Q: How can a binder grip a surface that mixes charged side chains, which are costly to pull out of water, with small nonpolar patches? The target here is NrdH-redoxin, and the binder is a nanobody.

Target sequence: MSGESGTLVVYTTTHCSDCRLAKAVLAETGTPYRHVNLDESPEAAATVMALNGGYRSVPTLVFPDGRVLVEPSRRELLEALKTMQRGA

Starting nanobody: QVKLQESGGGLVQPGGSLRLSCASSVPVSSLNDVGWYRQAPGKQRELVAGIADRVSIIYADSVKGRFTISRDDAKNTVFLQMNSLTTEDTAVYYCNAELREGPYYHNYWGQGTQVTVSS

In silico complex, binder last:
């Protein structure tokens, strides 16, 4: 599942406008990703809570290199994508 | 696996109209998000219009009032009606869809259809 060429995972909930905006940035930049809806996966909700100090914060993005962004701005997400693209 | 096929692109004069279609190999009612993106030469792909969370319609500011996204569940097709076209609308238009597969949602893209608005 994860590896050097692994896929960014986006954790969302239903009716999350910030999640929609984050996914739009990923699509606009051509970034492959998988999307997991916490309302449909108790296991994913537990994972996000472990990443976020007990909170079900969305969107939460987990990069292939292990970085985690929680509720990032468009600017923060674009910057993180630049470093993922080249390993920088 | 979701297969998406766009159609309806072509050459049109400024002020003209086109309707793009995106045919889906699975029921469009089962897709979480569907939308249209475009990429002009030398530019990044940008969202044009989308239906998010099955119900929420989104438009880029540059197309509001001119473009209309819709879907026809019986035909498994998503449409983009494009009116009052300008040369700035020239781009390859891509259909995108998101489908749940197990605990994950995966994105799928069509191959694109060229829209050329020439004065």
């Amino acid at each position: 599942m994860s590896g050097e060429s692994g896929t960014l995972v986006v954790y969302t909930t239903t009716h999350c406008s910030d999640c929609r905006l984050a996914k739009a940035v990923l699509a606009e930049t051509g970034t492959p990703y998988r999307h997991v809806n916490l309302d449909e996966s108790p296991e994913a909700a537990a994972t996000v809570m472990a990443l976020n100090g007990g909170y079900r914060s969305v969107p939460t993005l987990v990069f292939p290199d292990g970085r985690v962004l929680v509720e990032p701005s468009r600017r923060e997400l674009l910057e993180a994508l630049k470093t993922m693209q080249r390993g920088a | 696996q979701v297969k998406l096929q766009e159609s309806g692109g072509g050459l049109v004069q400024p002020g003209g109209s086109l309707r793009l279609s995106c045919a889906s190999s699975v029921p469009v009612s089962s897709l979480n998000d569907v939308g249209w993106y475009r990429q002009a030469p030398g530019k990044q792909r940008e969202l044009v219009a989308g239906i998010a969370d099955r119900v929420s319609i989104i438009y880029a500011d540059s197309v509001k009032g001119r473009f209309t996204i819709s879907r026809d569940d019986a035909k498994n097709t998503v449409f983009l009606q494009m009116n009052s076209l300008t040369t700035e609308d020239t781009a390859v238009y891509y259909c995108n869809a998101e489908l749940r597969e197990g605990p994950y949602y995966h994105n799928y893209w069509g191959q694109g259809t060229q829209v050329t608005v020439s004065s």

A: In general, it must replace lost water with polar partners while fitting the nonpolar parts closely. All structures and outcomes here come from computation, not measurement. Numbering runs sequentially along each chain, with no antibody scheme. Each variant mutates the incumbent, the best nanobody so far, beginning with a design that has no reliably predicted position on the target.

Q: Does the nanobody stick better with aspartate 53 to asparagine, serine 56 to arginine, proline 103 to alanine and tyrosine 104 to phenylalanine?

A: No, predicted binding is worse. These mutations lie in the binding loops CDR2 and CDR3, but neither design docks convincingly, so contacts cannot explain the loss.

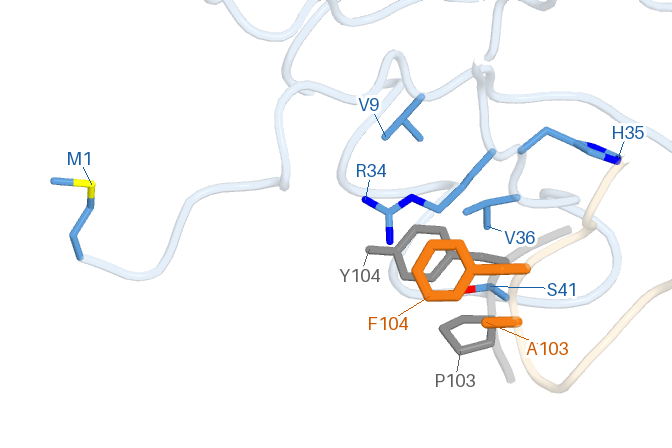
Tyrosine 104 to phenylalanine and proline 103 to alanine, with old side chains gray, new ones orange, and target residues including Arg34 and His35 blue. Dashes in these pictures mark polar contacts in a single prediction; the text goes by what most predictions agree on, which may be fewer bonds.

Q: What's the likely effect of tyrosine 104 to tryptophan alone?

A: Likely a gain in binding, making this the incumbent. The nanobody now takes a defined position, with Trp104 in CDR3 resting against the target's Val9, Arg34, His35 and Val36. The larger ring system plausibly covers this patch better.

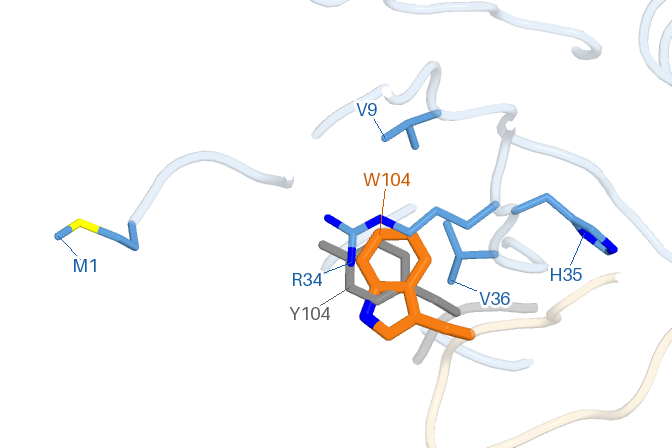
Tyrosine 104 to tryptophan, beside target Val9, Arg34, His35 and Val36.

Q: Do aspartate 33 to glutamine, aspartate 53 to glutamate, isoleucine 58 to asparagine and glutamate 98 to lysine strengthen the hold?

A: No, modelled binding gets much weaker. In the incumbent, Asp33 in CDR1 and Glu98 in CDR3 both form salt bridges with target Lys23, while Ile58 lies against target Arg20. Neutralizing one acid and reversing the other's charge may explain why the variant has no clear placement, though neither change is isolated.

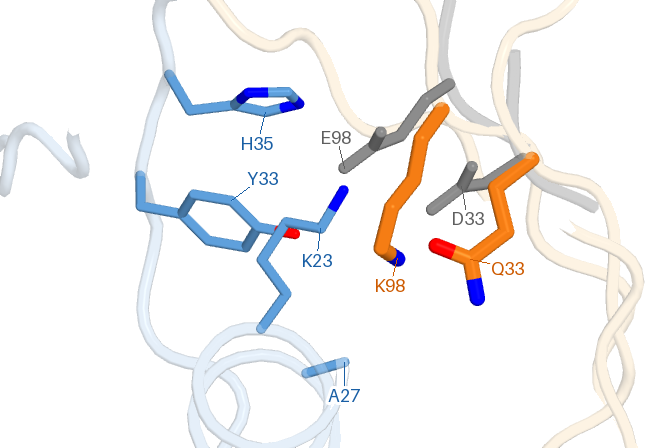
Glutamate 98 to lysine and aspartate 33 to glutamine, overlaid on the earlier pose near target Lys23 and His35.

Q: Is the interaction likely to be reinforced by aspartate 33 to asparagine, alanine 52 to asparagine, glutamate 98 to asparagine and tryptophan 104 to phenylalanine?

A: No, likely severely undermined, and the docking becomes uncertain. Amides can hydrogen bond but cannot balance the charge of target Lys23. The variant also shrinks its ring at 104 and enlarges Ala52, which sits against target Arg20, so the blame may be shared.

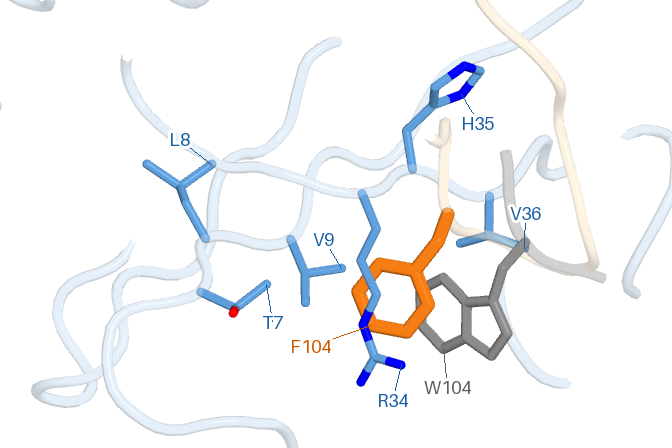
Tryptophan 104 to phenylalanine, overlaid on the earlier pose near target Val9 and Arg34.

Q: Should arginine 100 to asparagine, proline 103 to glutamine, tyrosine 105 to leucine and asparagine 107 to phenylalanine go forward?

A: No; they are predicted to undermine binding badly. The incumbent's Arg100 forms a salt bridge with target Glu40, its Tyr105 hydrogen bonds to that same acid, and its Asn107 hydrogen bonds to target Tyr33. Removing these partners together could be why no dependable pose remains.

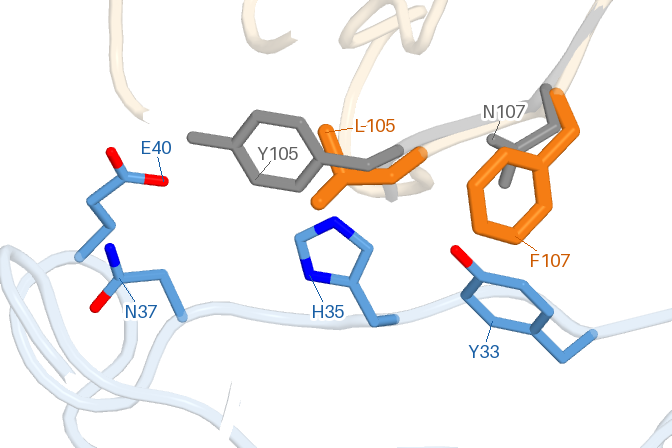
Tyrosine 105 to leucine and asparagine 107 to phenylalanine, overlaid on the earlier pose near target Tyr33, His35 and Glu40.

Q: Does a variant with only asparagine 107 to leucine outperform the incumbent?

A: No, it is predicted to underperform by a wide margin, and its position is unresolved. Leucine's side chain cannot keep the hydrogen bond to target Tyr33, which may be an important support in this incumbent.

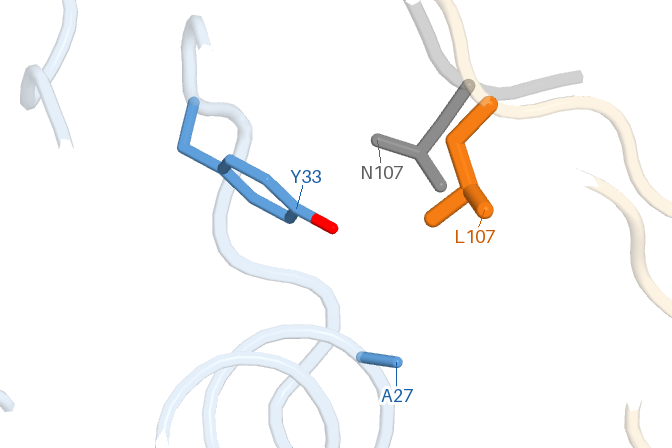
Asparagine 107 to leucine, beside target Ala27 and Tyr33.

Q: Do aspartate 53 to glutamine, serine 56 to aspartate, proline 103 to isoleucine and tyrosine 105 to arginine make it stick better?

A: No, computed binding is far worse, with no settled arrangement. The first three positions only graze the target in the incumbent. Binder Tyr105, however, lies against target His35 and Glu40 and pairs backbone to backbone with His35, making its replacement the leading suspect.

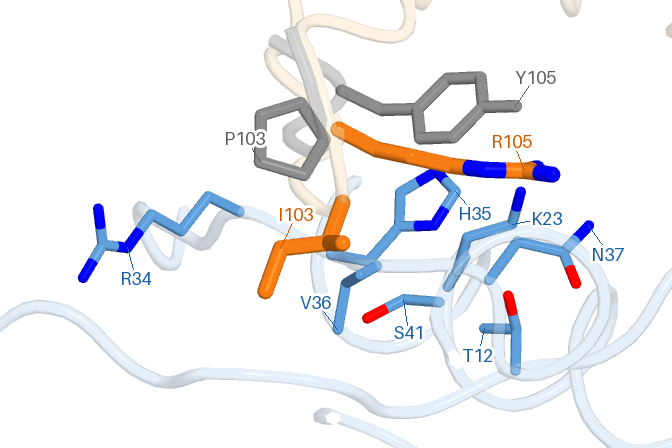
Tyrosine 105 to arginine and proline 103 to isoleucine, overlaid on the earlier pose near target His35 and Val36.

Q: What should we expect from aspartate 33 to asparagine, aspartate 53 to serine, glutamate 98 to aspartate and proline 103 to arginine?

A: A large predicted loss, leaving no trustworthy pose. One partner of target Lys23 loses its charge and the other becomes shorter. Reach may therefore matter alongside charge, although the other two mutations could contribute.

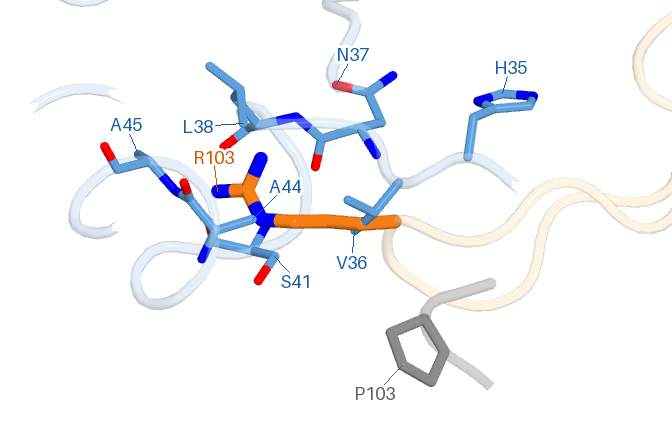
Proline 103 to arginine, overlaid on the earlier pose near target His35, Val36 and Ser41.

Q: Is the hold strengthened by serine 56 to arginine, leucine 99 to arginine, arginine 100 to glutamate and tryptophan 104 to phenylalanine?

A: No, predicted binding gets much weaker, and the nanobody cannot be placed reliably. Glutamate at 100 would put like charges where there is a salt bridge to target Glu40, and phenylalanine offers less surface than tryptophan. Either could hurt, as could the new arginines.

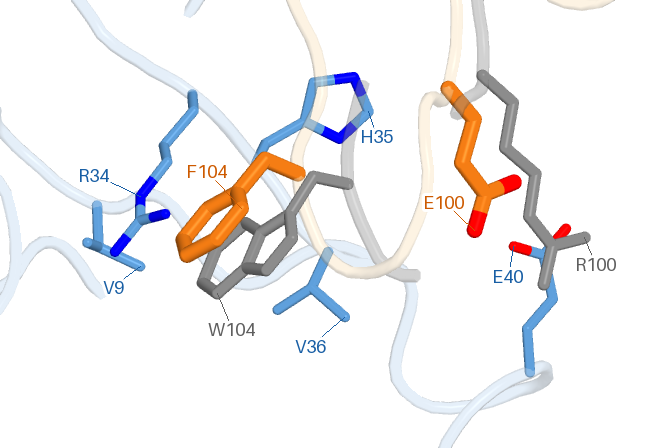
Tryptophan 104 to phenylalanine and arginine 100 to glutamate, overlaid on the earlier pose near target Arg34 and Glu40.

Q: Are valine 55 to threonine, isoleucine 58 to alanine, leucine 99 to alanine and histidine 106 to alanine likely to reinforce the interaction?

A: Yes, it is predicted to be reinforced, and all four join the incumbent. In CDR2, Thr55 now brushes target His15, while Ala58 touches target Arg20 more lightly than isoleucine does. Binder positions 99 and 106 make no lasting contact before or after, and Trp104 loses its packing against target Val9, His35 and Val36. These contacts do not explain the gain; perhaps smaller side chains let the loops settle differently.

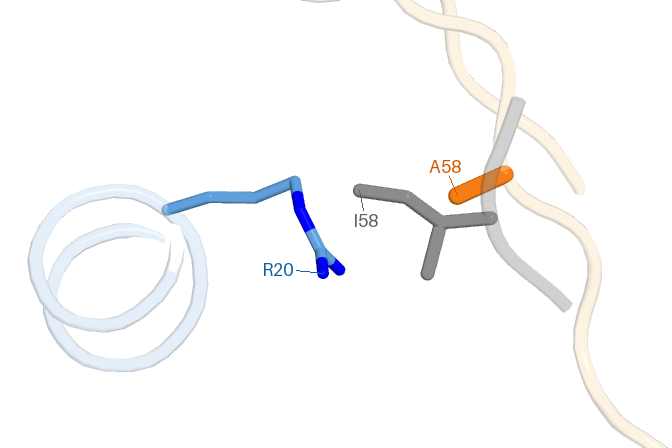
Isoleucine 58 to alanine, beside target Arg20.

Q: Should asparagine 107 to leucine go into this new incumbent?

A: Yes; it is predicted to boost binding greatly, and it is kept. Binder Asn107 here rests on target Tyr33 without the earlier hydrogen bond, whereas Leu107 contacts both Tyr33 and Ala27 on the target. The mutation that fares badly in the previous incumbent may now gain nonpolar contact with no hydrogen bond to sacrifice.

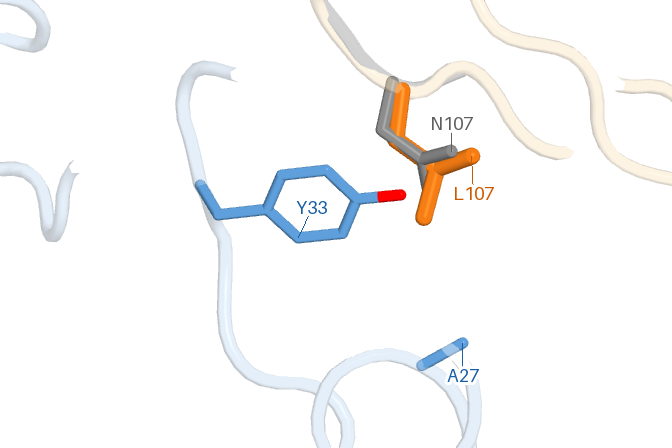
Asparagine 107 to leucine, with target Ala27 and Tyr33.

Q: Does the glutamate 98 to leucine variant outperform the incumbent?

A: No, it falls far short in the prediction and lacks a defined pose. Binder Glu98 forms a salt bridge with target Lys23 and hydrogen bonds to target Tyr33 and His35. Leucine's side chain can do neither, and this single mutation suggests that the polar network is central.

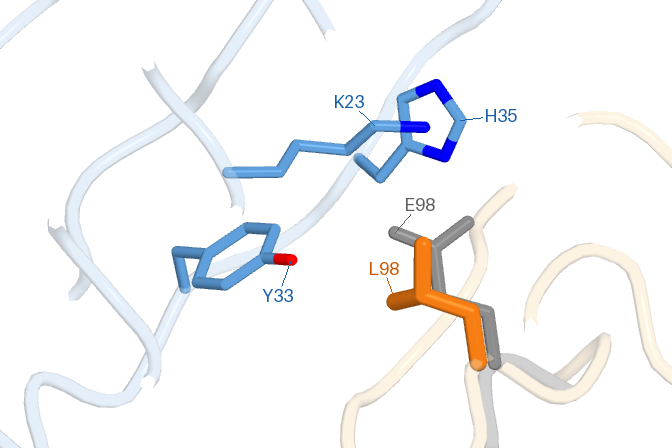
Glutamate 98 to leucine, beside target Lys23, Tyr33 and His35.

Q: Does alanine 106 to valine make the nanobody stick better?

A: No, it makes predicted binding worse. Both side chains merely skim target Tyr33, so the contacts offer no explanation. Valine's branching might suit the CDR3 backbone less well.

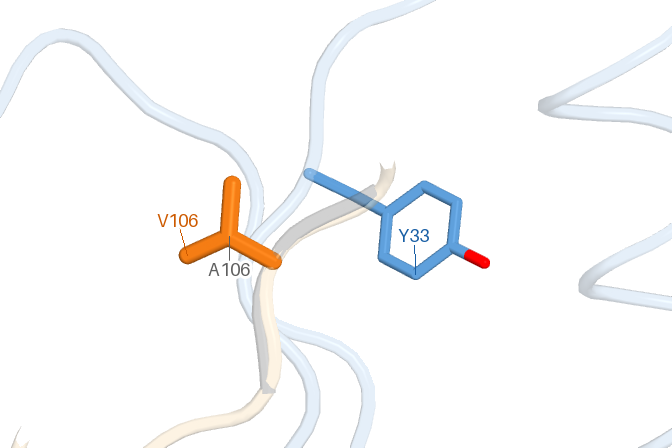
Alanine 106 to valine, beside target Tyr33.

Q: What's the likely effect of alanine 52 to glutamate?

A: A large loss in binding is expected. Binder Glu52 keeps alanine's contact with target Arg20 and even adds a salt bridge to it, so the contacts alone mislead. Fitting a longer side chain and stripping water from its charge may cost more than the pairing returns.

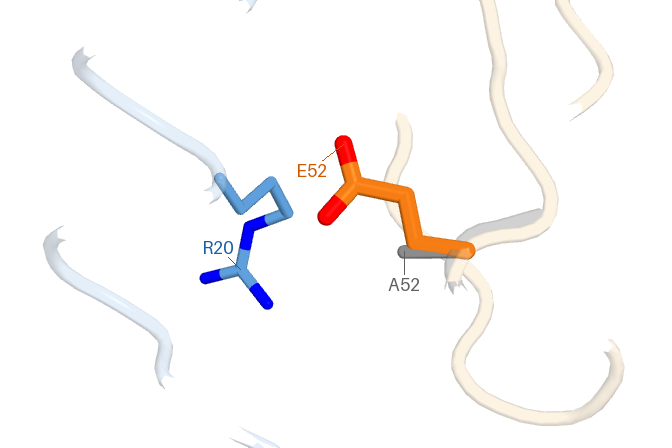
Alanine 52 to glutamate, beside target Arg20.

Q: Does threonine 55 to tyrosine strengthen the hold?

A: No, modelled binding stays roughly where it is, and the incumbent stands. Binder Thr55 only grazes target His15, and tyrosine finds no consistent partner, although binder Ser56 gains a hydrogen bond to target Arg20. Position 55 seems peripheral.

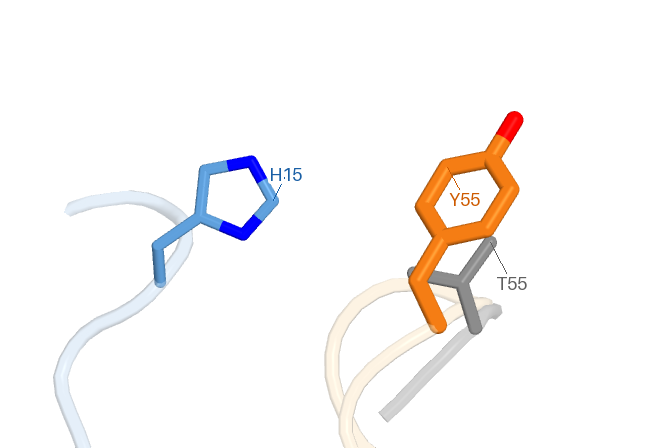
Threonine 55 to tyrosine, beside target His15.

Q: Is the interaction likely to be reinforced by asparagine 32 to leucine, aspartate 33 to isoleucine, arginine 100 to leucine and tyrosine 105 to proline?

A: No, it is predicted to be severely undermined, with no convincing placement. The nonpolar replacements cannot keep the salt bridges to target Lys23 and Glu40. Proline also lacks a backbone amide hydrogen, which may disrupt pairing with target His35. These effects cannot be separated.

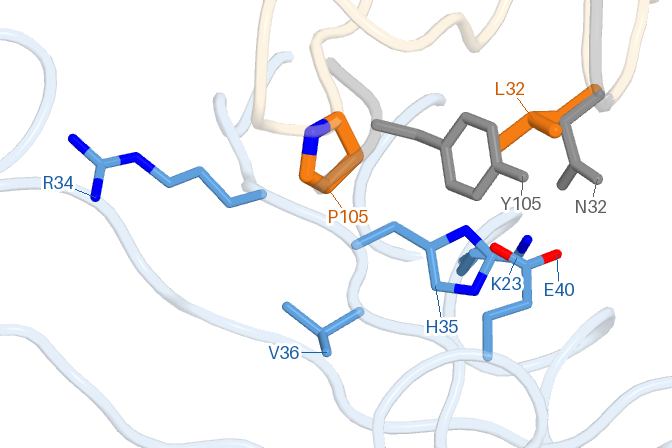
Tyrosine 105 to proline and asparagine 32 to leucine, overlaid on the earlier pose near target Lys23, His35 and Glu40.

Q: Which design is best overall?

A: The one combining tyrosine 104 to tryptophan, valine 55 to threonine, isoleucine 58 to alanine, leucine 99 to alanine, histidine 106 to alanine and asparagine 107 to leucine. Its predicted binding is far better than the starting design's, and its interface is modelled with confidence.

Final sequence: QVKLQESGGGLVQPGGSLRLSCASSVPVSSLNDVGWYRQAPGKQRELVAGIADRTSIAYADSVKGRFTISRDDAKNTVFLQMNSLTTEDTAVYYCNAEAREGPWYALYWGQGTQVTVSS

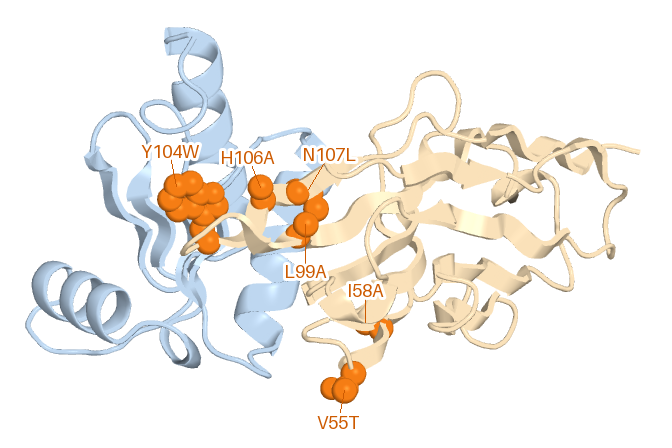
The whole final complex, with the target pale blue, the binder pale orange and side chains that differ from the start as orange spheres.

Q: What does this target want from a binder?

A: The predictions favor a polar core: binder Asp33 and Glu98 around target Lys23, binder Arg100 opposite target Glu40, and binder Tyr105 along target His35 and Glu40. Of these, only Glu98 is tested alone.

Around that core, they favor tryptophan at binder 104, which ends up against target Arg34, and leucine at 107 against target Ala27 and Tyr33, though leucine helps only after the joint changes at 55, 58, 99 and 106. The nanobody's framework adds Tyr37, Arg45, Leu47 and Trp109 around the target helix bearing Ala27 and Glu28.

They favor alanine over glutamate at binder 52 and over valine at 106. Above all, they argue against stripping charge from the core, or assuming that a new salt bridge will pay for itself.